# Editing a minibinder against Rv0767c

A cysteine, set in a loop between a proline and a valine, marks this site on Rv0767c, an uncharacterized HTH-type transcriptional regulator from Mycobacterium tuberculosis.

Target sequence: MSSDVLVTTPAQRQTEPHAEAVSRNRRQQATFRKVLAAAMATLREKSYADLTVRLVAARAKVAPATAYTYFSSKNHLIAEVYLDLVRQVPCVTDVNVPMPIRVTSSLRHLALVVADEPEIGAACTAALLDGGADPAVRAVRDRIGAEIHRRITSAIGPGADPGTVFALEMAFFGALVQAGSGTFTYHEIADRLGYVVGLILAGANEPSTGGSE

Starting 90-residue minibinder: SVDEILELVNEAIEEDDEDKSMKILKKAAKKLKKLAKKDPKGAAWLEFLADPALMIIDNHEENSVFTPEKAKEAKKELKRNIEAFKKKLS

Modelled complex:
Amino acid sequence: MSSDVLVTTPAQRQTEPHAEAVSRNRRQQATFRKVLAAAMATLREKSYADLTVRLVAARAKVAPATAYTYFSSKNHLIAEVYLDLVRQVPCVTDVNVPMPIRVTSSLRHLALVVADEPEIGAACTAALLDGGADPAVRAVRDRIGAEIHRRITSAIGPGADPGTVFALEMAFFGALVQAGSGTFTYHEIADRLGYVVGLILAGANEPSTGGSE
Amino acid sequence: SVDEILELVNEAIEEDDEDKSMKILKKAAKKLKKLAKKDPKGAAWLEFLADPALMIIDNHEENSVFTPEKAKEAKKELKRNIEAFKKKLS
């Protein structure tokens, strides 16, 4: 009931397409983007454990109350940072490049978004895995999954088999967890993705008629 | 036609006003989708080319790390992919 007075963010609304709404939407997006940029800058200086929404708001020169209208928690804030990093990765759709190479290239670009900033990568992994009871983090995880799905299906091209797409998504998520937890570097995972893609795609193309003669 | 779409993407690449550039790119994306519905030889590939154009527009409007320089590179990659598709149909 009382939540009806909460200000919604541009990421939570899709319903204001007129000229005044466009201008207001840009100011809200500019503030949202400023806070996200400050979060990235803060993570270059402080660990995940030491980051707070209040510290990020101060760096962004935004009141803490304003930052909390956009971000319910530091995990939500960090998940949104990762979503922005994923969303900038282009789809790989060059028909002159063989499909397995397009898929591998797309997954490599996704894996490498945090490779040069390991503190950000570790924070993203922690925020996404810790996302338990916070519905805002779960919603961002779903959006990240949708962006990864789009890039995989675009790289495969027309007629993408849902089972193959699912297998690639699962393998890629596992790779990210291993890199974010420190088991491998992001570069090491990226170098191995071609082999994993090759195994999955070869398995998907094998006839299931091995029992017939 | 594909040539019309390439002209629009070229205009979007050369346009210095990023908001105007995105309007041009939106027009190109609409034409790609229309062409995809009319041309069974390349319909699926044409549809997948429109998605990258829409993603550039969405990133411009919503993405904190998507600079005009990144947008220009993405527009050039879109152009190259459309050209490759056109050549494959010939």

Nothing here is measured at the bench: every structure and outcome is a computed prediction.

At the start, binder helix 3 supplies much of the interface. Its Trp45 and Phe48 lie against target Pro158, its Met55 meets target Cys91, and its Glu62 pairs with target Arg87.

## Round 1: F48W+N59Q+E77V

In the event of F48W+N59Q+E77V, affinity for the target will probably increase over the starting design. On helix 3, Trp48 stays against target Pro158, reaches Val95, and adds hydrogen bonds to the target backbone at Thr153 and Ser154; its ring has an NH donor that phenylalanine lacks. The longer Gln59 keeps the bond to target Arg87's backbone and extends to Val89 and Cys91. On helix 4, Val77 covers target Val92 through Asp94, where glutamate had no lasting partner.

The pose also shifts, bringing binder Asp58 to target Arg150, so no single edit earns the credit. All three carry forward as the running best.

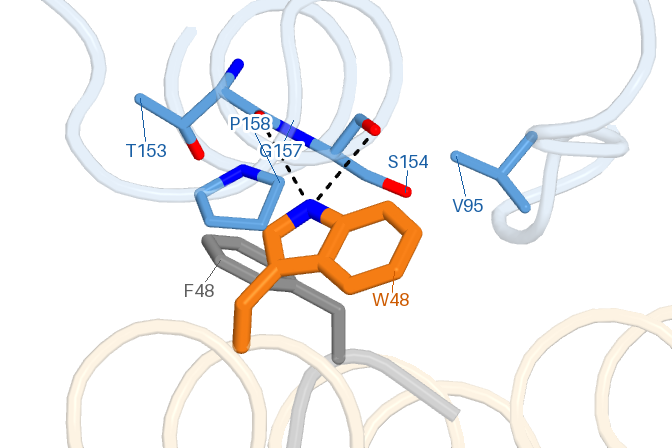
F48W, with the old side chain in gray, the new in orange, and target Val95, Thr153, Ser154, Gly157 and Pro158 in blue. Each close-up shows one of several predicted models, with close polar atoms joined by dashes; the description keeps to bonds found in a majority of the models.

## Round 2: D51E+P52A+V65A

Grafting D51E+P52A+V65A onto the running best is predicted to loosen its grip greatly. The binder adopts a different pose. Its helix 3 position 52 trades target Val92 for Met170, its loop position 65 leaves target Gln88, and its previously unengaged position 51 only grazes target Val177 and Gln178. These contacts do not reveal what drives the move. The edits are dropped.

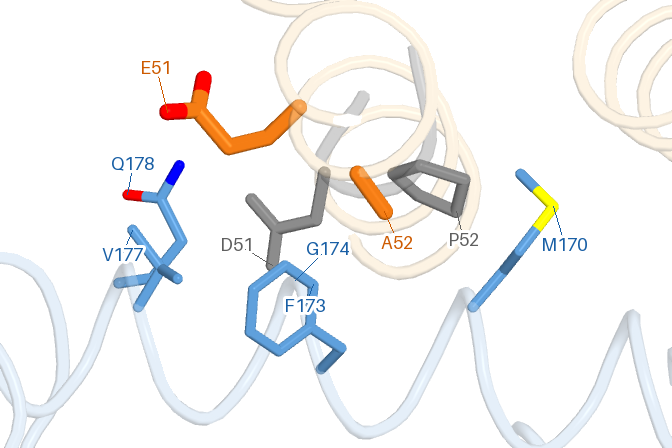
P52A and D51E near target Met170, Val177 and Gln178, with the old binder overlaid on the new pose.

## Round 3: P52V+N63Q+S64W+V77E

When P52V+N63Q+S64W+V77E is modeled, the complex is essentially unaffected. Binder Val52 and Gln63 keep their predecessors' partners, target Val92 and Arg87. In the binder loop, Trp64 spreads beyond target Arg33 to Gln29 and Ala30, while binder Glu77 gives up target Asp94 but bonds to Thr93's backbone. Binder Trp48 loses its hydrogen bonds, so gains and losses may cancel. The running best stands.

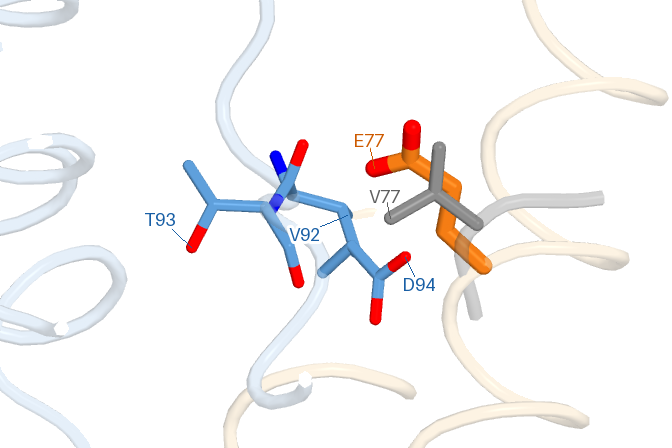
V77E beside target Val92, Thr93 and Asp94.

## Round 4: A43K+D51E+V65A

Entry A43K+D51E+V65A — predicted effect: favorable for binding. Binder Glu51 forms a salt bridge with target Arg150 that the shorter aspartate did not make. Position 43, also on helix 3, stays out of contact, and Ala65 largely withdraws from target Gln88. Glutamate's extra reach is a plausible cause, though not an isolated one. All three edits carry forward.

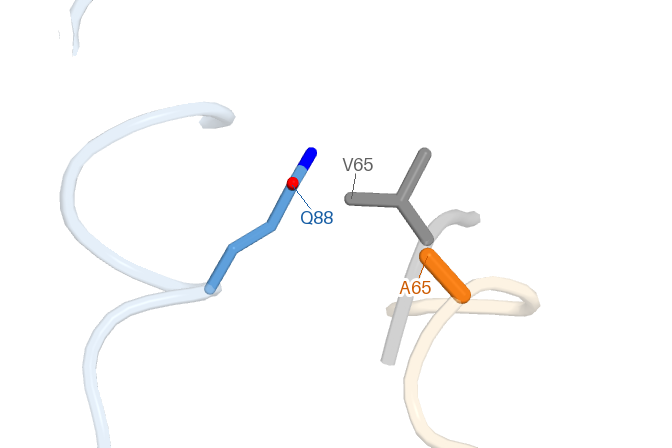
V65A beside target Gln88.

## Round 5: A44Y+I56V+N63E

With A44Y+I56V+N63E, affinity is expected to fall sharply. Binder Tyr44 rests on target Pro158, which alanine only skimmed, but the shorter Val56 loses target Val92, and loop residue 63 leaves target Gln88 for a salt bridge with Arg26. The pose shifts and binder Trp45 comes off target Val95 and Pro158. Lost nonpolar packing may outweigh the new charge pair. Nothing is kept.

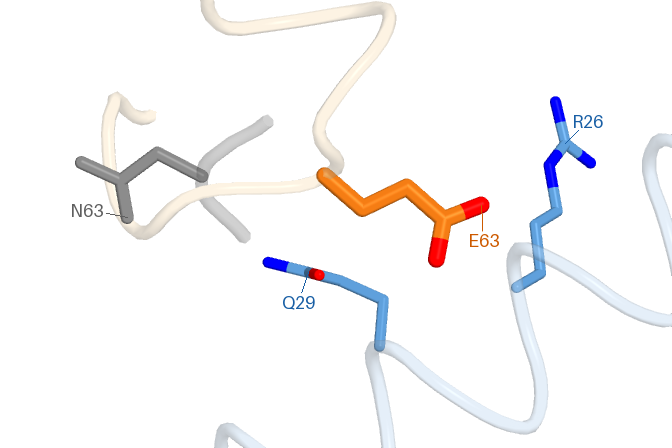
N63E near target Arg26 and Gln29, with the old binder overlaid on the new pose.

## Round 6: W45V+W48N+A74W

Adding W45V+W48N+A74W to the running best severely weakens its predicted grip. No reliable pose emerges, so new contacts cannot be read. Both replaced tryptophans covered target Val95 and Pro158, and smaller side chains probably cannot fill that space. New bulk at helix 4 position 74, formerly just brushing target Val92, may also matter. The edits are discarded.

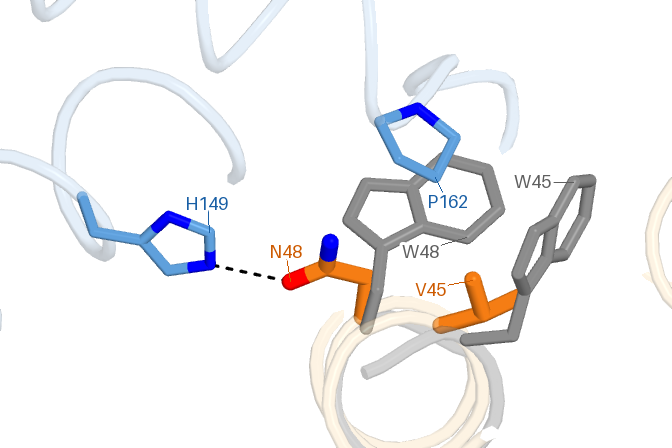
W48N and W45V with target His149 and Pro162, the old binder superposed on the new pose.

## Round 7: A44Y+E62H+A74F

When A44Y+E62H+A74F is modeled, the complex is destabilized. The rings touch more than the alanines did: binder Tyr44 meets target Gly159, and Phe74 covers target Pro90 through Val92. However, His62 replaces the salt bridge to target Arg87 with a hydrogen bond and packing, and binder Asp58 swings from target Arg150 to Arg87. Disturbed charge pairing may be the cost. The running best is unchanged.

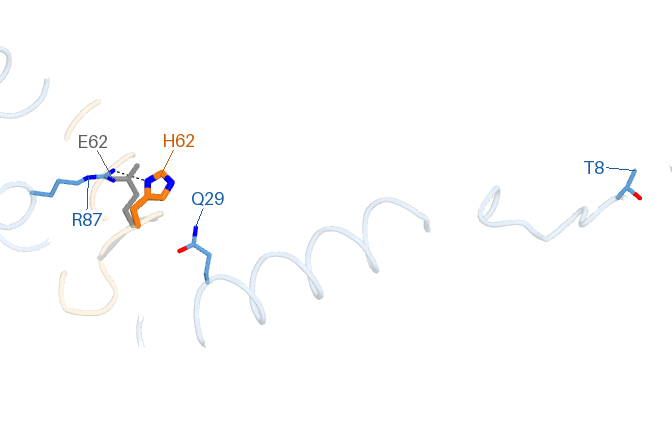
E62H with target Thr8, Gln29 and Arg87.

## Round 8: W45Y+Q59N+E62S+V77Q

Entry W45Y+Q59N+E62S+V77Q — computed effect: unfavorable for binding. Binder Tyr45 holds target Pro158 but loses Val95, Asn59 loses the bonds to the target backbone, and Ser62 offers target Arg87 a hydrogen bond without a charge. Gln77 bonds to target Asp94, yet binder Arg80 loses its salt bridge there, as Glu51 does with target Arg150. The shorter side chains seem to fall short of their partners. None of the edits is retained.

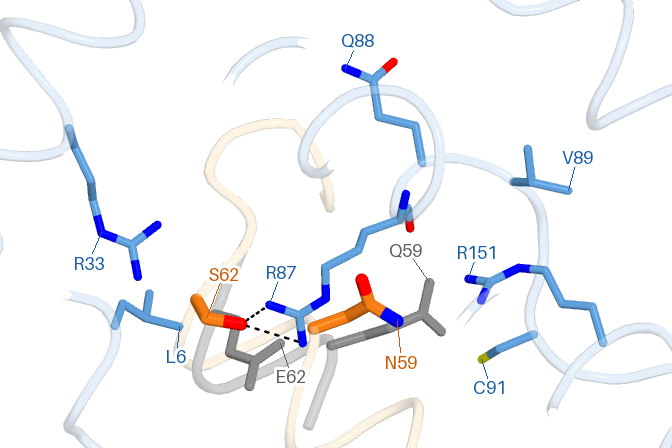
E62S and Q59N with target Leu6, Arg33, Arg87, Val89 and Cys91.

## Round 9: M55W+E62Y+A74W

In the event of M55W+E62Y+A74W, predicted affinity decreases. Binder Met55 spanned target Cys91, Arg150 and Arg151; tryptophan leaves those arginines to lie along target Val89 through Val92, bonding to backbone. Trp74 gains packing on target Pro90 and Val92. Tyr62 abandons target Arg87 for Gln29, and binder Asp58 again leaves target Arg150. Added bulk apparently fails to repay the lost salt bridges, and the running best stays.

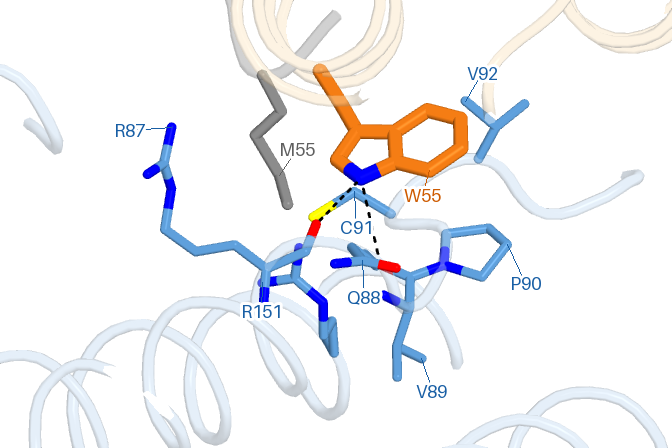
M55W with target Arg87 through Val92 and Arg151.

## Round 10: W45F+E62F+S64P+E83K

Grafting W45F+E62F+S64P+E83K onto the running best loosens its modeled grip. Binder Phe45 misses target Val95, and Phe62 exchanges the bridge to target Arg87 for contacts with Thr8 through Pro10 and Gln29. Pro64 settles against target Arg33, which serine grazed, while helix 4 position 83 remains unengaged. Binder Asp58 also nears target Glu147, a possible repulsion. The edits are set aside.

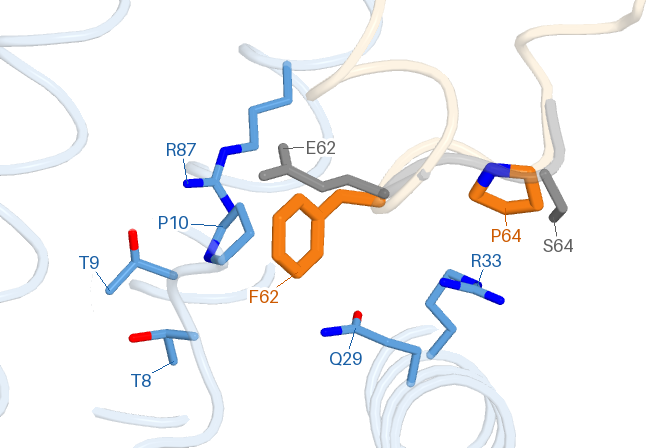
E62F and S64P with target Thr8, Thr9, Pro10, Gln29, Arg33 and Arg87.

## Round 11: W45K+E51N+V77E

When W45K+E51N+V77E is modeled, the complex is strongly destabilized, and the binder's placement becomes uncertain. Charges replace nonpolar side chains that faced target Val95, Pro158 and Val92, and target Arg150 loses its glutamate partner. Since V77E was tolerated in round 3, the other edits, or the combination, are likelier causes. Nothing carries forward.

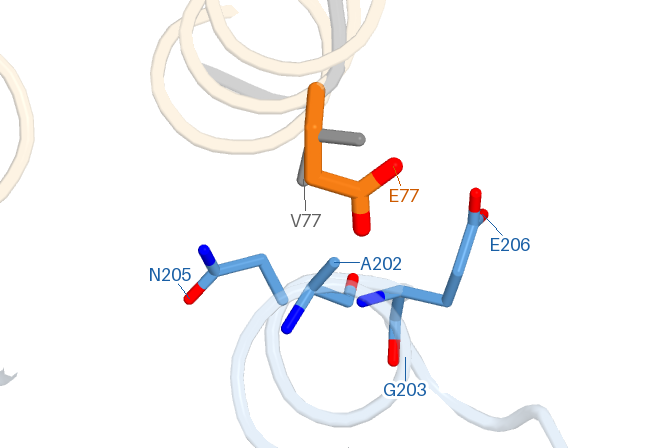
V77E with target Ala202, Gly203, Asn205 and Glu206, the old binder superposed on the new pose.

## Round 12: W48L+E62Q+L78I

Entry W48L+E62Q+L78I — predicted effect: highly unfavorable for binding. Again there is no trustworthy pose. Binder Leu48 lacks the broad ring and donor that engaged the target around Ser154, and Gln62 cannot form a salt bridge with target Arg87. Either probably matters more than helix 4 position 78, which hardly reached target Val92. The running best holds.

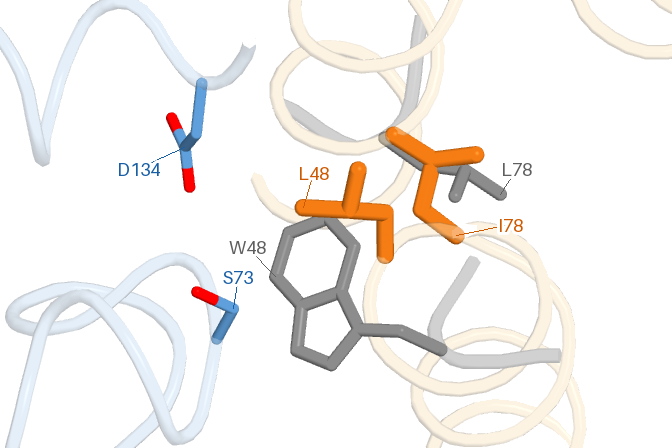
W48L and L78I with target Ser73 and Asp134, the old binder overlaid on the new pose.

## Round 13: E51N+I56T+Q59N

Given E51N+I56T+Q59N, affinity is expected to decrease. Each edit thins a helix 3 contact: Asn51 loses the salt bridge to target Arg150, Thr56 scarcely reaches target Val92, and Asn59 keeps target Arg87 but loses Val89 and Cys91. Their shares cannot be separated, and all are dropped.

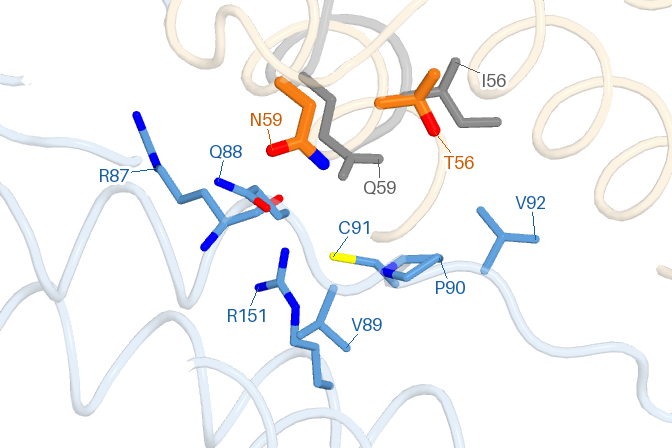
Q59N and I56T with target Arg87 through Val92 and Arg151.

## Round 14: E18Q+P52A+K76E+K88R

Grafting E18Q+P52A+K76E+K88R onto the running best improves its predicted grip. Binder Ala52 touches target Val92 as proline did, while positions 18 (helix 2), 76 and 88 (helix 4) have no stable target partner before or after. Hydrogen bonds to target Thr153 and Arg33 even disappear, so the contacts do not explain the gain. Removing a proline may relax helix 3, although P52A also figured in round 2's loss, suggesting that context matters. All four edits are kept.

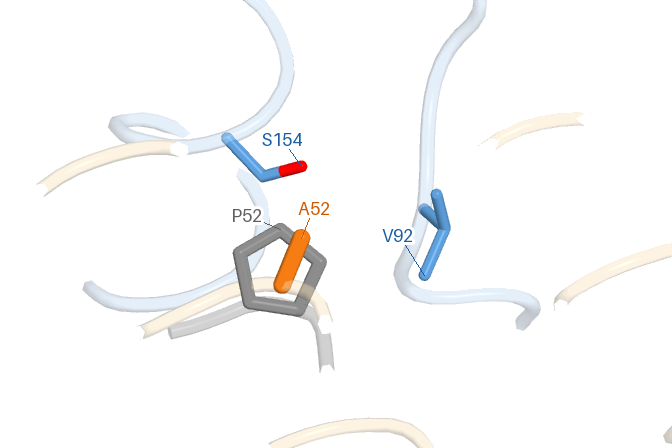
P52A with target Val92 and Ser154.

## The resulting design

The overall best combines rounds 1, 4 and 14 and is predicted to bind far better than the start.

Final sequence: SVDEILELVNEAIEEDDQDKSMKILKKAAKKLKKLAKKDPKGKAWLEWLAEAALMIIDQHEENSAFTPEKAKEAKEVLKRNIEAFKKRLS

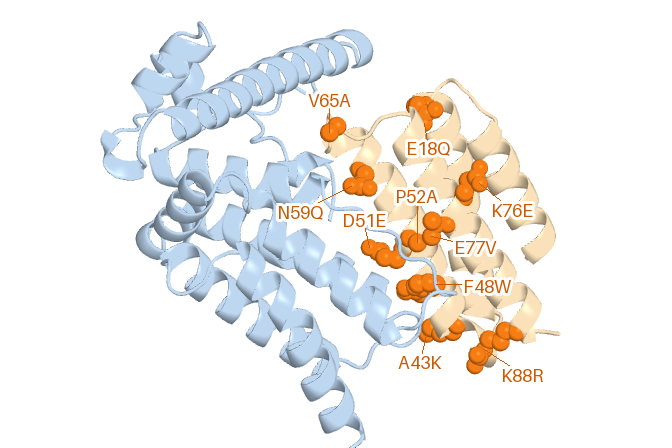
The whole final complex, with the target pale blue, the binder pale orange, and side chains that differ from the start as orange spheres.

## What this target wants

The predictions favor tryptophans at binder positions 45 and 48, covering target Val95 and Pro158, with Trp48 also bonding to the backbone of target Ser154. They favor nonpolar Ala52, Met55, Ile56 and Val77 on the binder around target Cys91 and Val92, and a Gln59 long enough to reach the target backbone at Arg87 and Val89. Acidic binder side chains complete the interface: Glu51 and Asp58 for target Arg150, and Glu62 for target Arg87.

Because edits came in groups, these preferences are inferences. With that caution, the predictions argue against shrinking either tryptophan, shortening binder positions 56 or 59, neutralizing 51 or 62, and adding aromatic bulk at the expense of salt bridges.